A binder for this site on a DNA-binding CsgD family transcriptional regulator from Pseudonocardiaceae had to cover strands, a helix and loops in which aromatic side chains lay among charges of both signs. The chemical problem was to bury nonpolar surface without leaving polar groups stripped of water and unpaired. Every structure and binding effect described here came from computation, not experiment.

Target sequence: MTDTYVVLAKRWKRGWELHVEGVGVTQANTLSKAEAVAREYIAFALDLEDENSFEVDVVPQLDAKLAEQVRSARADVRDAERRQREAAAKQREVAKKLGTSGLSGREIAAVLGLTPQRVSQLIGGSARK

Starting 70-residue minibinder: SNVVTEEQEAELVSYLRGLKPGQRKWMAKHMGVKELDENGIEEIVDRAKDDPDLMYYLLKMLKPVAERAQ

Backbone model:
Amino acid sequence: MTDTYVVLAKRWKRGWELHVEGVGVTQANTLSKAEAVAREYIAFALDLEDENSFEVDVVPQLDAKLAEQVRSARADVRDAERRQREAAAKQREVAKKLGTSGLSGREIAAVLGLTPQRVSQLIGGSARK
Amino acid sequence: SNVVTEEQEAELVSYLRGLKPGQRKWMAKHMGVKELDENGIEEIVDRAKDDPDLMYYLLKMLKPVAERAQ
């Protein structure tokens, strides 16, 4: 079982204090460097030979209101991506059924409000040059 | 105050001297000194004496390491 170290990143005047649970405190100039810096510090602080023998989980400390806004925005992006994938799958299924019913690619495009090129993409790999 | 005290200097020296060989190697690299021998320690302390933010960071960073070694 691989140890995971939780790092609470707190904003301070020189960047980010990295509070490593059970280990200590270090700092990074930017949040993007926080994981790498924490990894080196943990190996240093615990006198470990292999800094890749454990996992690091950096959690930025934000006020509760801003943290909820970030969580909500990320959830919205995930939902949008899921809905797009589901819509594309539905279009593909319907396009194939329309084709089986005897409609041409141009007729399928007209029914679905798409271009003929898009219909060819949806019913995919069976399209020939 | 925003002035480095003699007590802080002594504390930093104590923490640095207490580091194990692997830790000394990392610390030397981290601070940009050749080795963490007495000359390297003196150089680090001299830098921190003139930079209260650096002293604050070093003491805070090293304290848990020193406490664990005891």

In the starting model, the binder's helix 4 lay across the target's strands and reached Phe44 on the target's helix, which binder helix 2 also touched. Each variant carried changes to the binder and was compared with the reference, the best design up to that point.

## Variant 1

K60Y+L62S+V65M was predicted to bind much more weakly than the starting design. In helix 4, Lys60 had formed a salt bridge with target Glu17, while Leu62 and Val65 had rested against target Phe44. The variant had no reliable docked model, but removing a charge and reshaping a nonpolar patch could both have been costly.

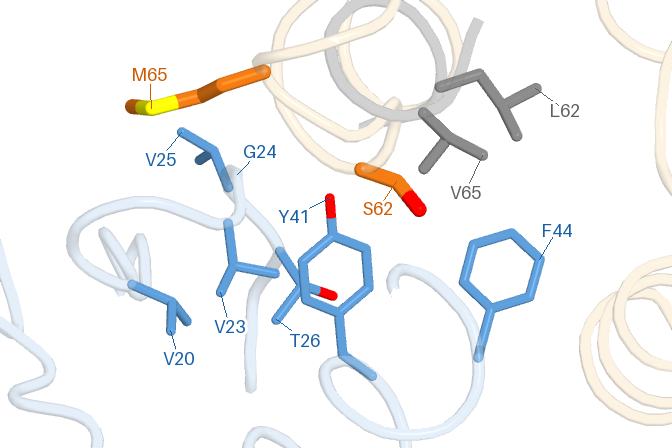
V65M and L62S overlaid on the reference pose near target Tyr41 and Phe44, with old side chains gray, new ones orange and target residues blue. Throughout, dashed lines are the polar contacts of just the one model drawn; the text follows the consensus of the predictions, so the two can differ.

## Variant 2

E9K+R24K+Y57D was predicted to bind much more tightly and became the reference. Binder positions 9 and 24 made no steady target contact before or after. In helix 4, Tyr57 had hydrogen-bonded to target Thr26; Asp57 instead formed a salt bridge with target Arg14 while still touching Gln27. Binder Gln23 also gained a hydrogen bond to the backbone of target Ala45. The new charge pair was a plausible source of the gain, though it was not tested alone.

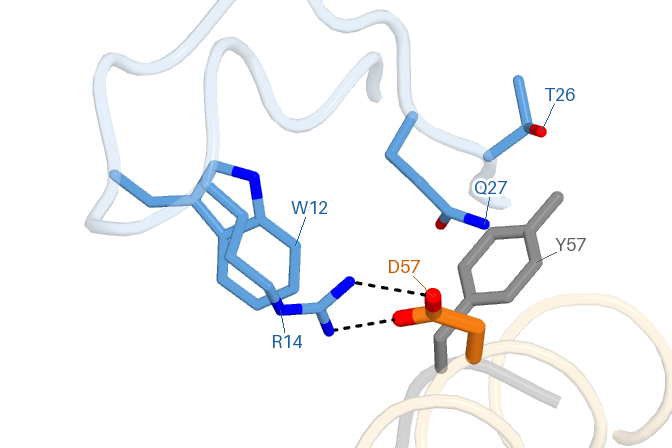
Y57D beside target Trp12, Arg14, Thr26 and Gln27.

## Variant 3

L19W+W26I+Y56N gave much weaker predicted binding. The binder's loop residue Leu19 and helix 2 residue Trp26 had both contacted target Phe44, and Tyr56 in helix 4 had leaned on target Trp12. No dependable pose emerged, so crowding at position 19 and lost aromatic packing were only possible explanations.

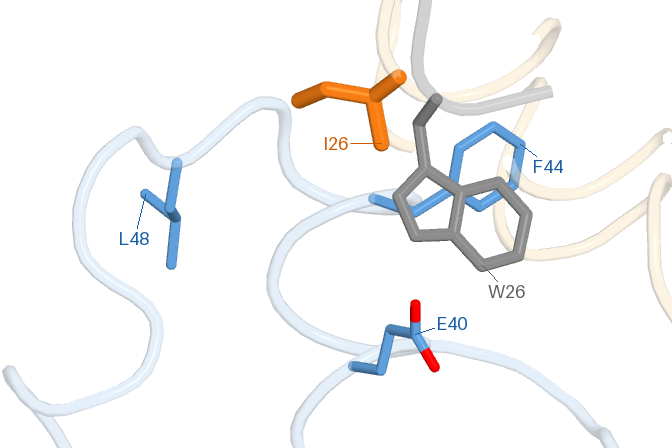
W26I overlaid on the reference pose near target Glu40, Phe44 and Leu48.

## Variant 4

With Q23N+K60A+L62I, the binder was predicted to bind far more weakly. Gln23 in helix 2 had hydrogen-bonded to the backbone of target Phe44 and Ala45, which the shorter asparagine might not reach. Alanine could not replace Lys60's salt bridge to target Glu17, and isoleucine altered the shape facing Phe44. The uncertain model could not separate these effects.

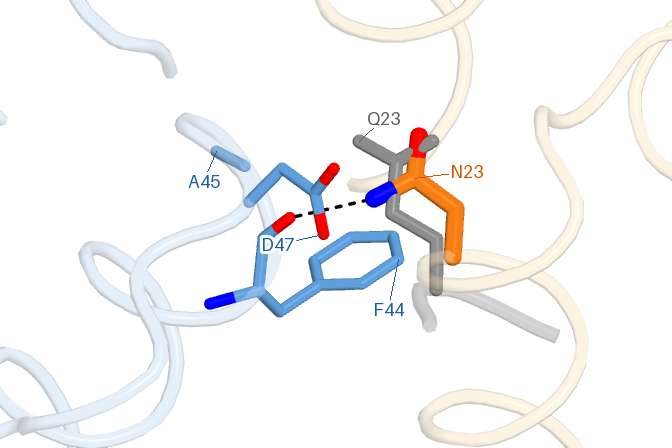
Q23N beside target Phe44, Ala45 and Asp47.

## Variant 5

L19F+W26L+D53L was also predicted to bind much more weakly. Besides changing binder residues that lay against target Phe44, it removed Asp53 in helix 4, which had paired with target Lys13 and Arg14. Leucine offered those charges no partner, a possible penalty, although no trustworthy pose was available to show it.

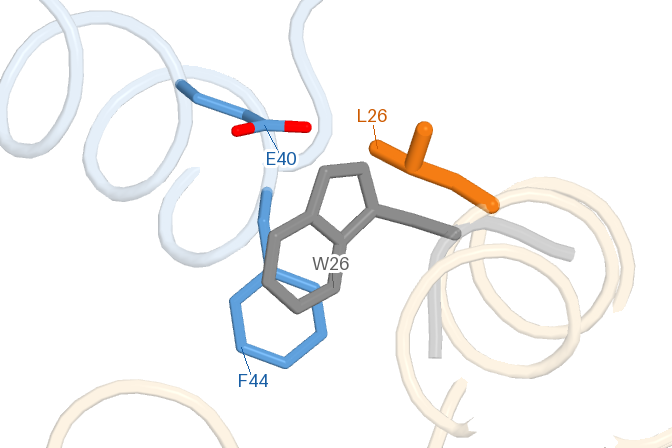
W26L overlaid on the reference pose near target Glu40 and Phe44.

## Variant 6

Predicted binding was far weaker for Q23N+K60D+M61L. The change at 60 put a negative charge where lysine had met target Glu17, inviting repulsion. Binder Gln23 was again shortened, and Met61 in helix 4, which had packed against target Tyr41, became branched. The variant's placement remained unresolved.

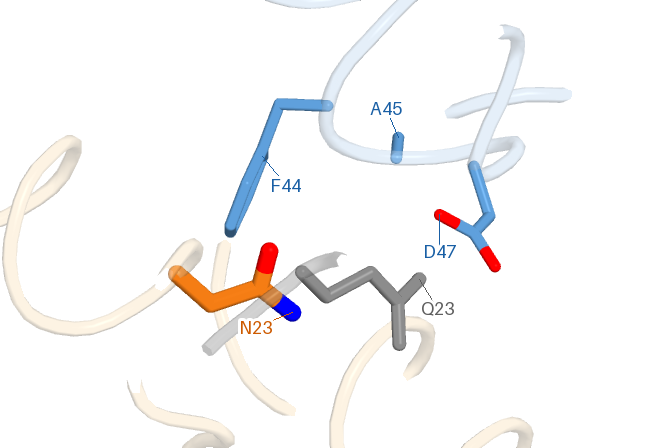
Q23N with target Phe44, Ala45 and Asp47.

## Variant 7

K20R+D53P+M61R was predicted to bind much more weakly. Lys20, in a binder loop, had touched target Asp47, and arginine kept its charge. Proline, however, removed Asp53's pairing with target Lys13 and Arg14, while Arg61 brought a charge to methionine's place against target Tyr41. Either could have contributed, but there was no reliable pose to judge from.

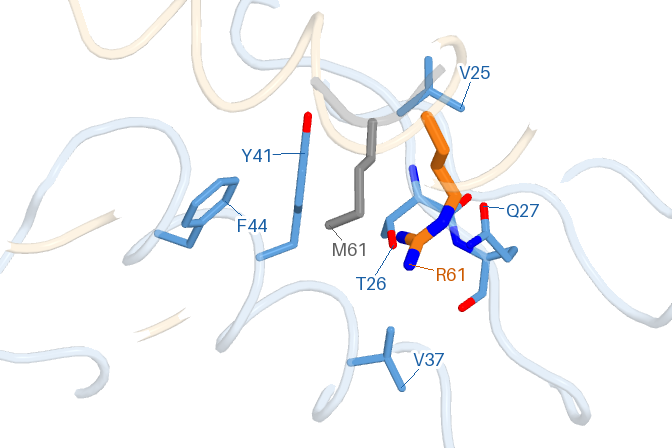
M61R overlaid on the reference pose near target Val25, Thr26, Tyr41 and Phe44.

## Variant 8

For W26N+P64A+R68L, the prediction was much weaker binding. In helix 4, Pro64 had sat against target Gly24, and Arg68 had hydrogen-bonded to the backbone of target Gly22 and Val23, which a leucine side chain cannot do. Asn26 also offered target Phe44 less surface than tryptophan. The modelling settled on no convincing arrangement.

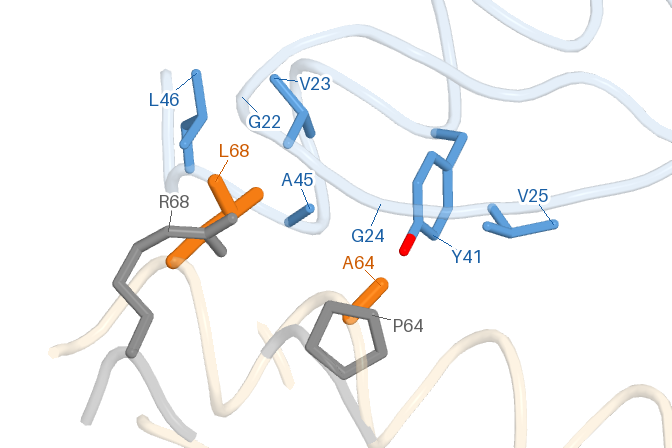
R68L and P64A overlaid on the reference pose near target Gly22, Val23, Gly24 and Leu46.

## Variant 9

W26R+D57M+K60R was predicted to bind more tightly and became the reference. Where Trp26 had packed on target Phe44, Arg26 lay against both Ala43 and Phe44 and hydrogen-bonded to the backbone of target Leu48 and Glu49. Arginine suited such a spot in principle, having a nonpolar stem and a tip rich in hydrogen-bond donors.

Met57 gave up aspartate's salt bridge to target Arg14 but covered Trp12, Thr26 and Gln27, and binder Asp51 now paired with Arg14. Arg60 kept the bridge to target Glu17. Position 57 could thus apparently serve through either charge or packing, though no single change could be credited.

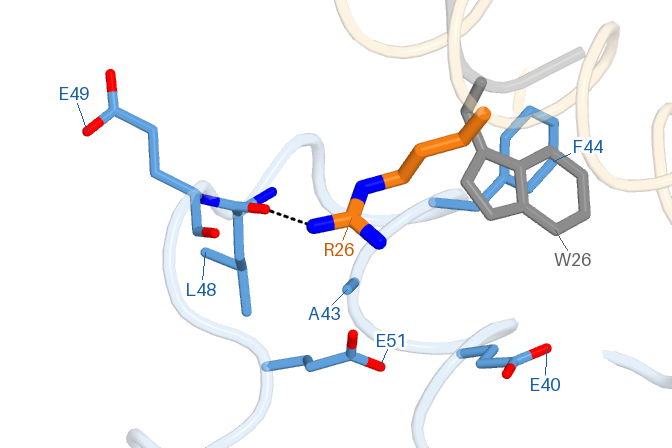
W26R beside target Ala43, Phe44, Leu48 and Glu49.

## Variant 10

D53N+M57H+M61K was predicted to bind far more weakly than the new reference. Asparagine neutralized the binder's Asp53, the partner of target Lys13. The methionines, which between them had covered target Trp12, Thr26, Gln27 and Tyr41, became more polar residues. Burying these might have been costly, but the pose was too uncertain to say.

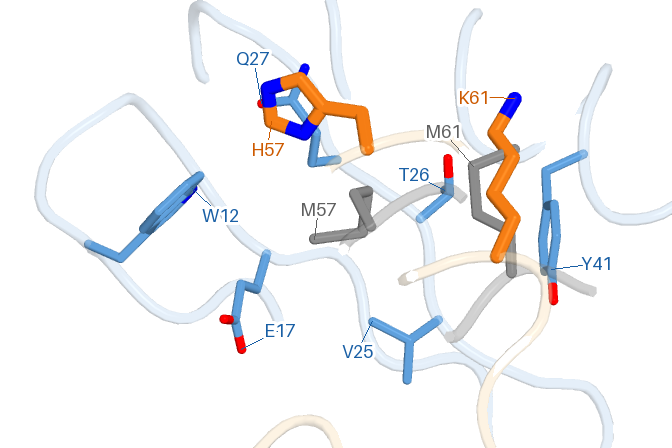
M57H and M61K near target Trp12, Thr26, Gln27 and Tyr41.

## Variant 11

Y56L+R60M+L62P led to much weaker predicted binding, and no credible pose. It removed the binder's aromatic ring against target Trp12 and its positive charge opposite target Glu17. Proline also replaced the leucine touching target Phe44 and, lacking a backbone NH, might have distorted helix 4.

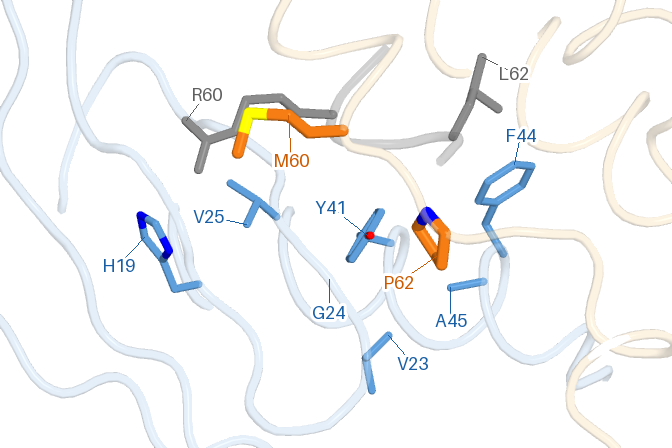
R60M and L62P near target His19, Val25, Tyr41 and Phe44.

## Variant 12

K34E+E42D+R60K was predicted to bind about as tightly as the reference, which was kept. Binder positions 34, in a loop, and 42, in helix 3, had no lasting target contact in either form. Lys60 preserved the salt bridge to target Glu17 and touched Val25, while binder Tyr56 gained a hydrogen bond to Glu17. Either long, positive side chain therefore seemed adequate at 60.

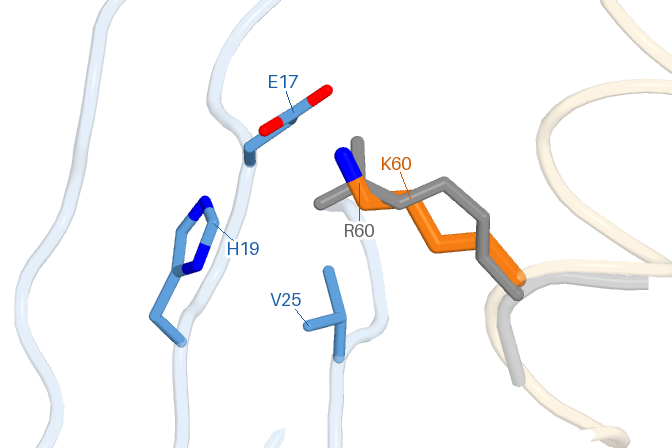
R60K beside target Glu17, His19 and Val25.

## Variant 13

D51P+L54F+M61L was predicted to bind much more weakly. Pro51 lost the binder loop's salt bridge to target Arg14, and Phe54 lost leucine's marginal contact with that residue. Leu61 only grazed target Tyr41, whereas methionine had packed on Thr26 and Tyr41 and hydrogen-bonded to Tyr41 through its backbone.

The pose shifted, and binder His30 gained a hydrogen bond to target Glu40. That apparently did not offset further losses: the binder's Gln23 parted from target Ala45, Asp53 from Lys13, and Leu62 from Phe44.

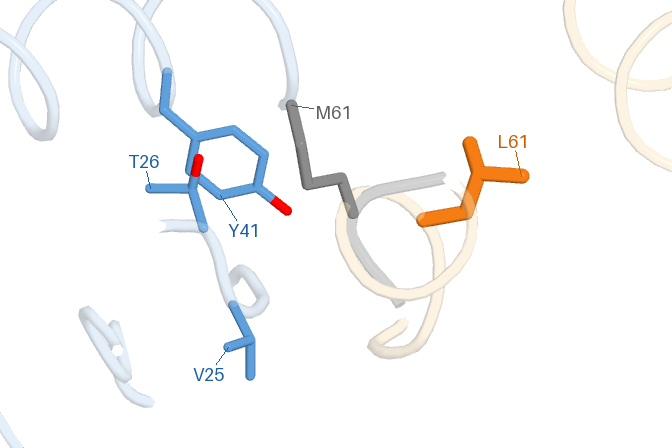
M61L beside target Val25, Thr26 and Tyr41.

## Variant 14

Much weaker binding was predicted for Q23T+D53E+P64S. Threonine was probably too short for Gln23's hydrogen bonds to the target backbone. Glu53 retained the charge facing target Lys13 but extended it, and serine replaced the proline ring against target Gly24. Without a dependable pose, the cause stayed open.

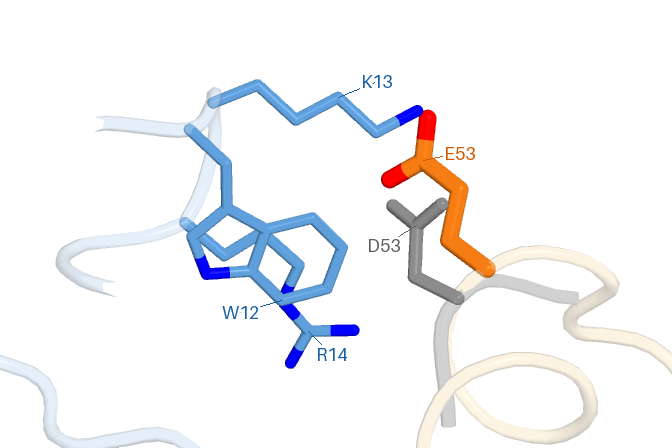
D53E overlaid on the reference pose near target Trp12, Lys13 and Arg14.

## Variant 15

R26K+D50E+M57S was predicted to bind far more weakly. Lys26 still packed on target Ala43 and Phe44 but lacked arginine's hydrogen bonds to the backbone of Leu48 and Glu49. Ser57 merely brushed target Gln27, giving up methionine's packing without restoring aspartate's salt bridge. Position 50 in binder helix 3 remained without steady contact. The losses at 26 and 57 were the likely causes, in unknown proportion.

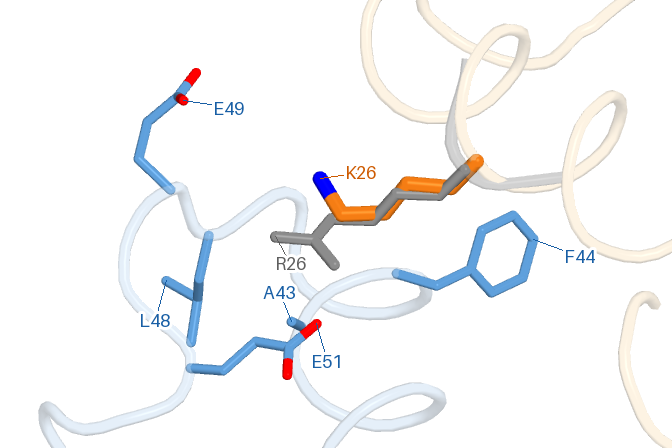
R26K beside target Ala43, Phe44, Leu48 and Glu49.

## Variant 16

R26Y+R60H+V65R was predicted to bind much more weakly. Tyrosine lacked the guanidinium with which Arg26 had reached the target backbone, and histidine, shorter and mostly neutral, was a doubtful partner for target Glu17. Arg65 placed a bulky charge where valine had met target Phe44 and Ala45. No reliable pose confirmed these readings.

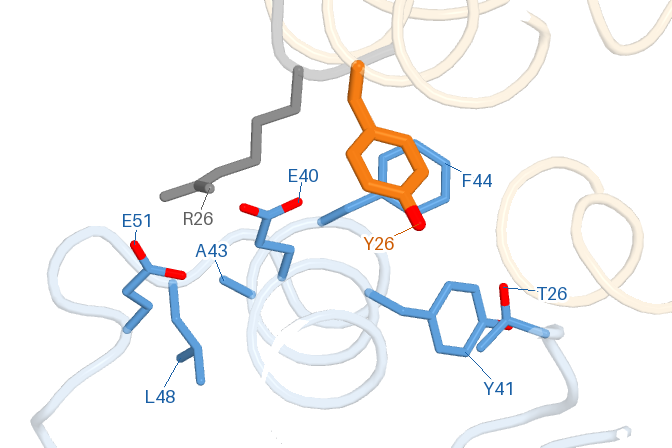
R26Y near target Ala43, Phe44, Leu48 and Glu51.

## What the target favored

The best design was variant 9, which differed from the start by E9K+R24K+W26R+Y57M+K60R and was predicted, with a confidently modelled interface, to bind much more tightly.

Final sequence: SNVVTEEQKAELVSYLRGLKPGQKKRMAKHMGVKELDENGIEEIVDRAKDDPDLMYMLLRMLKPVAERAQ

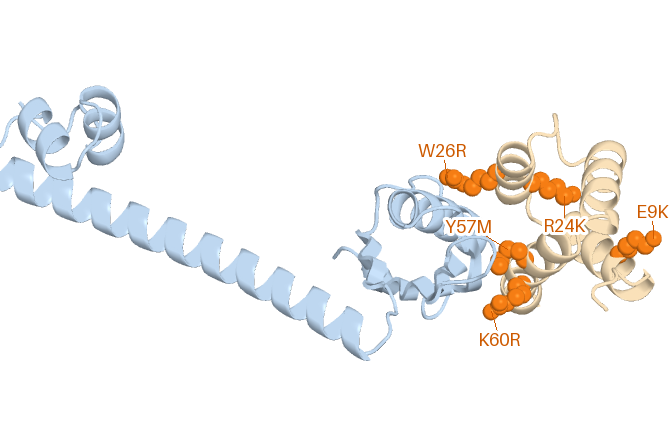
The final complex, with the target pale blue, the binder pale orange and side chains that differ from the start as orange spheres.

The predictions favored surrounding target Phe44 with the binder's nonpolar Leu19, Met27, Leu62 and Val65, and covering target Trp12, Thr26 and Tyr41 with Tyr56, Met57 and Met61. Long hydrogen-bond donors at binder positions 23, 26 and 68, glutamine at the first and arginine at the others, reached the target's backbone. Charges were matched by binder Asp51 and Asp53 opposite target Arg14 and Lys13, and by arginine or lysine at 60 opposite target Glu17.

Because changes came in groups, the cautions were inferences. The predictions argued against shortening Gln23, removing the positive charge at 60 or the acids at 51 and 53, placing charges at 61 or 65, and giving position 57 a residue that supplied neither broad packing nor a salt bridge.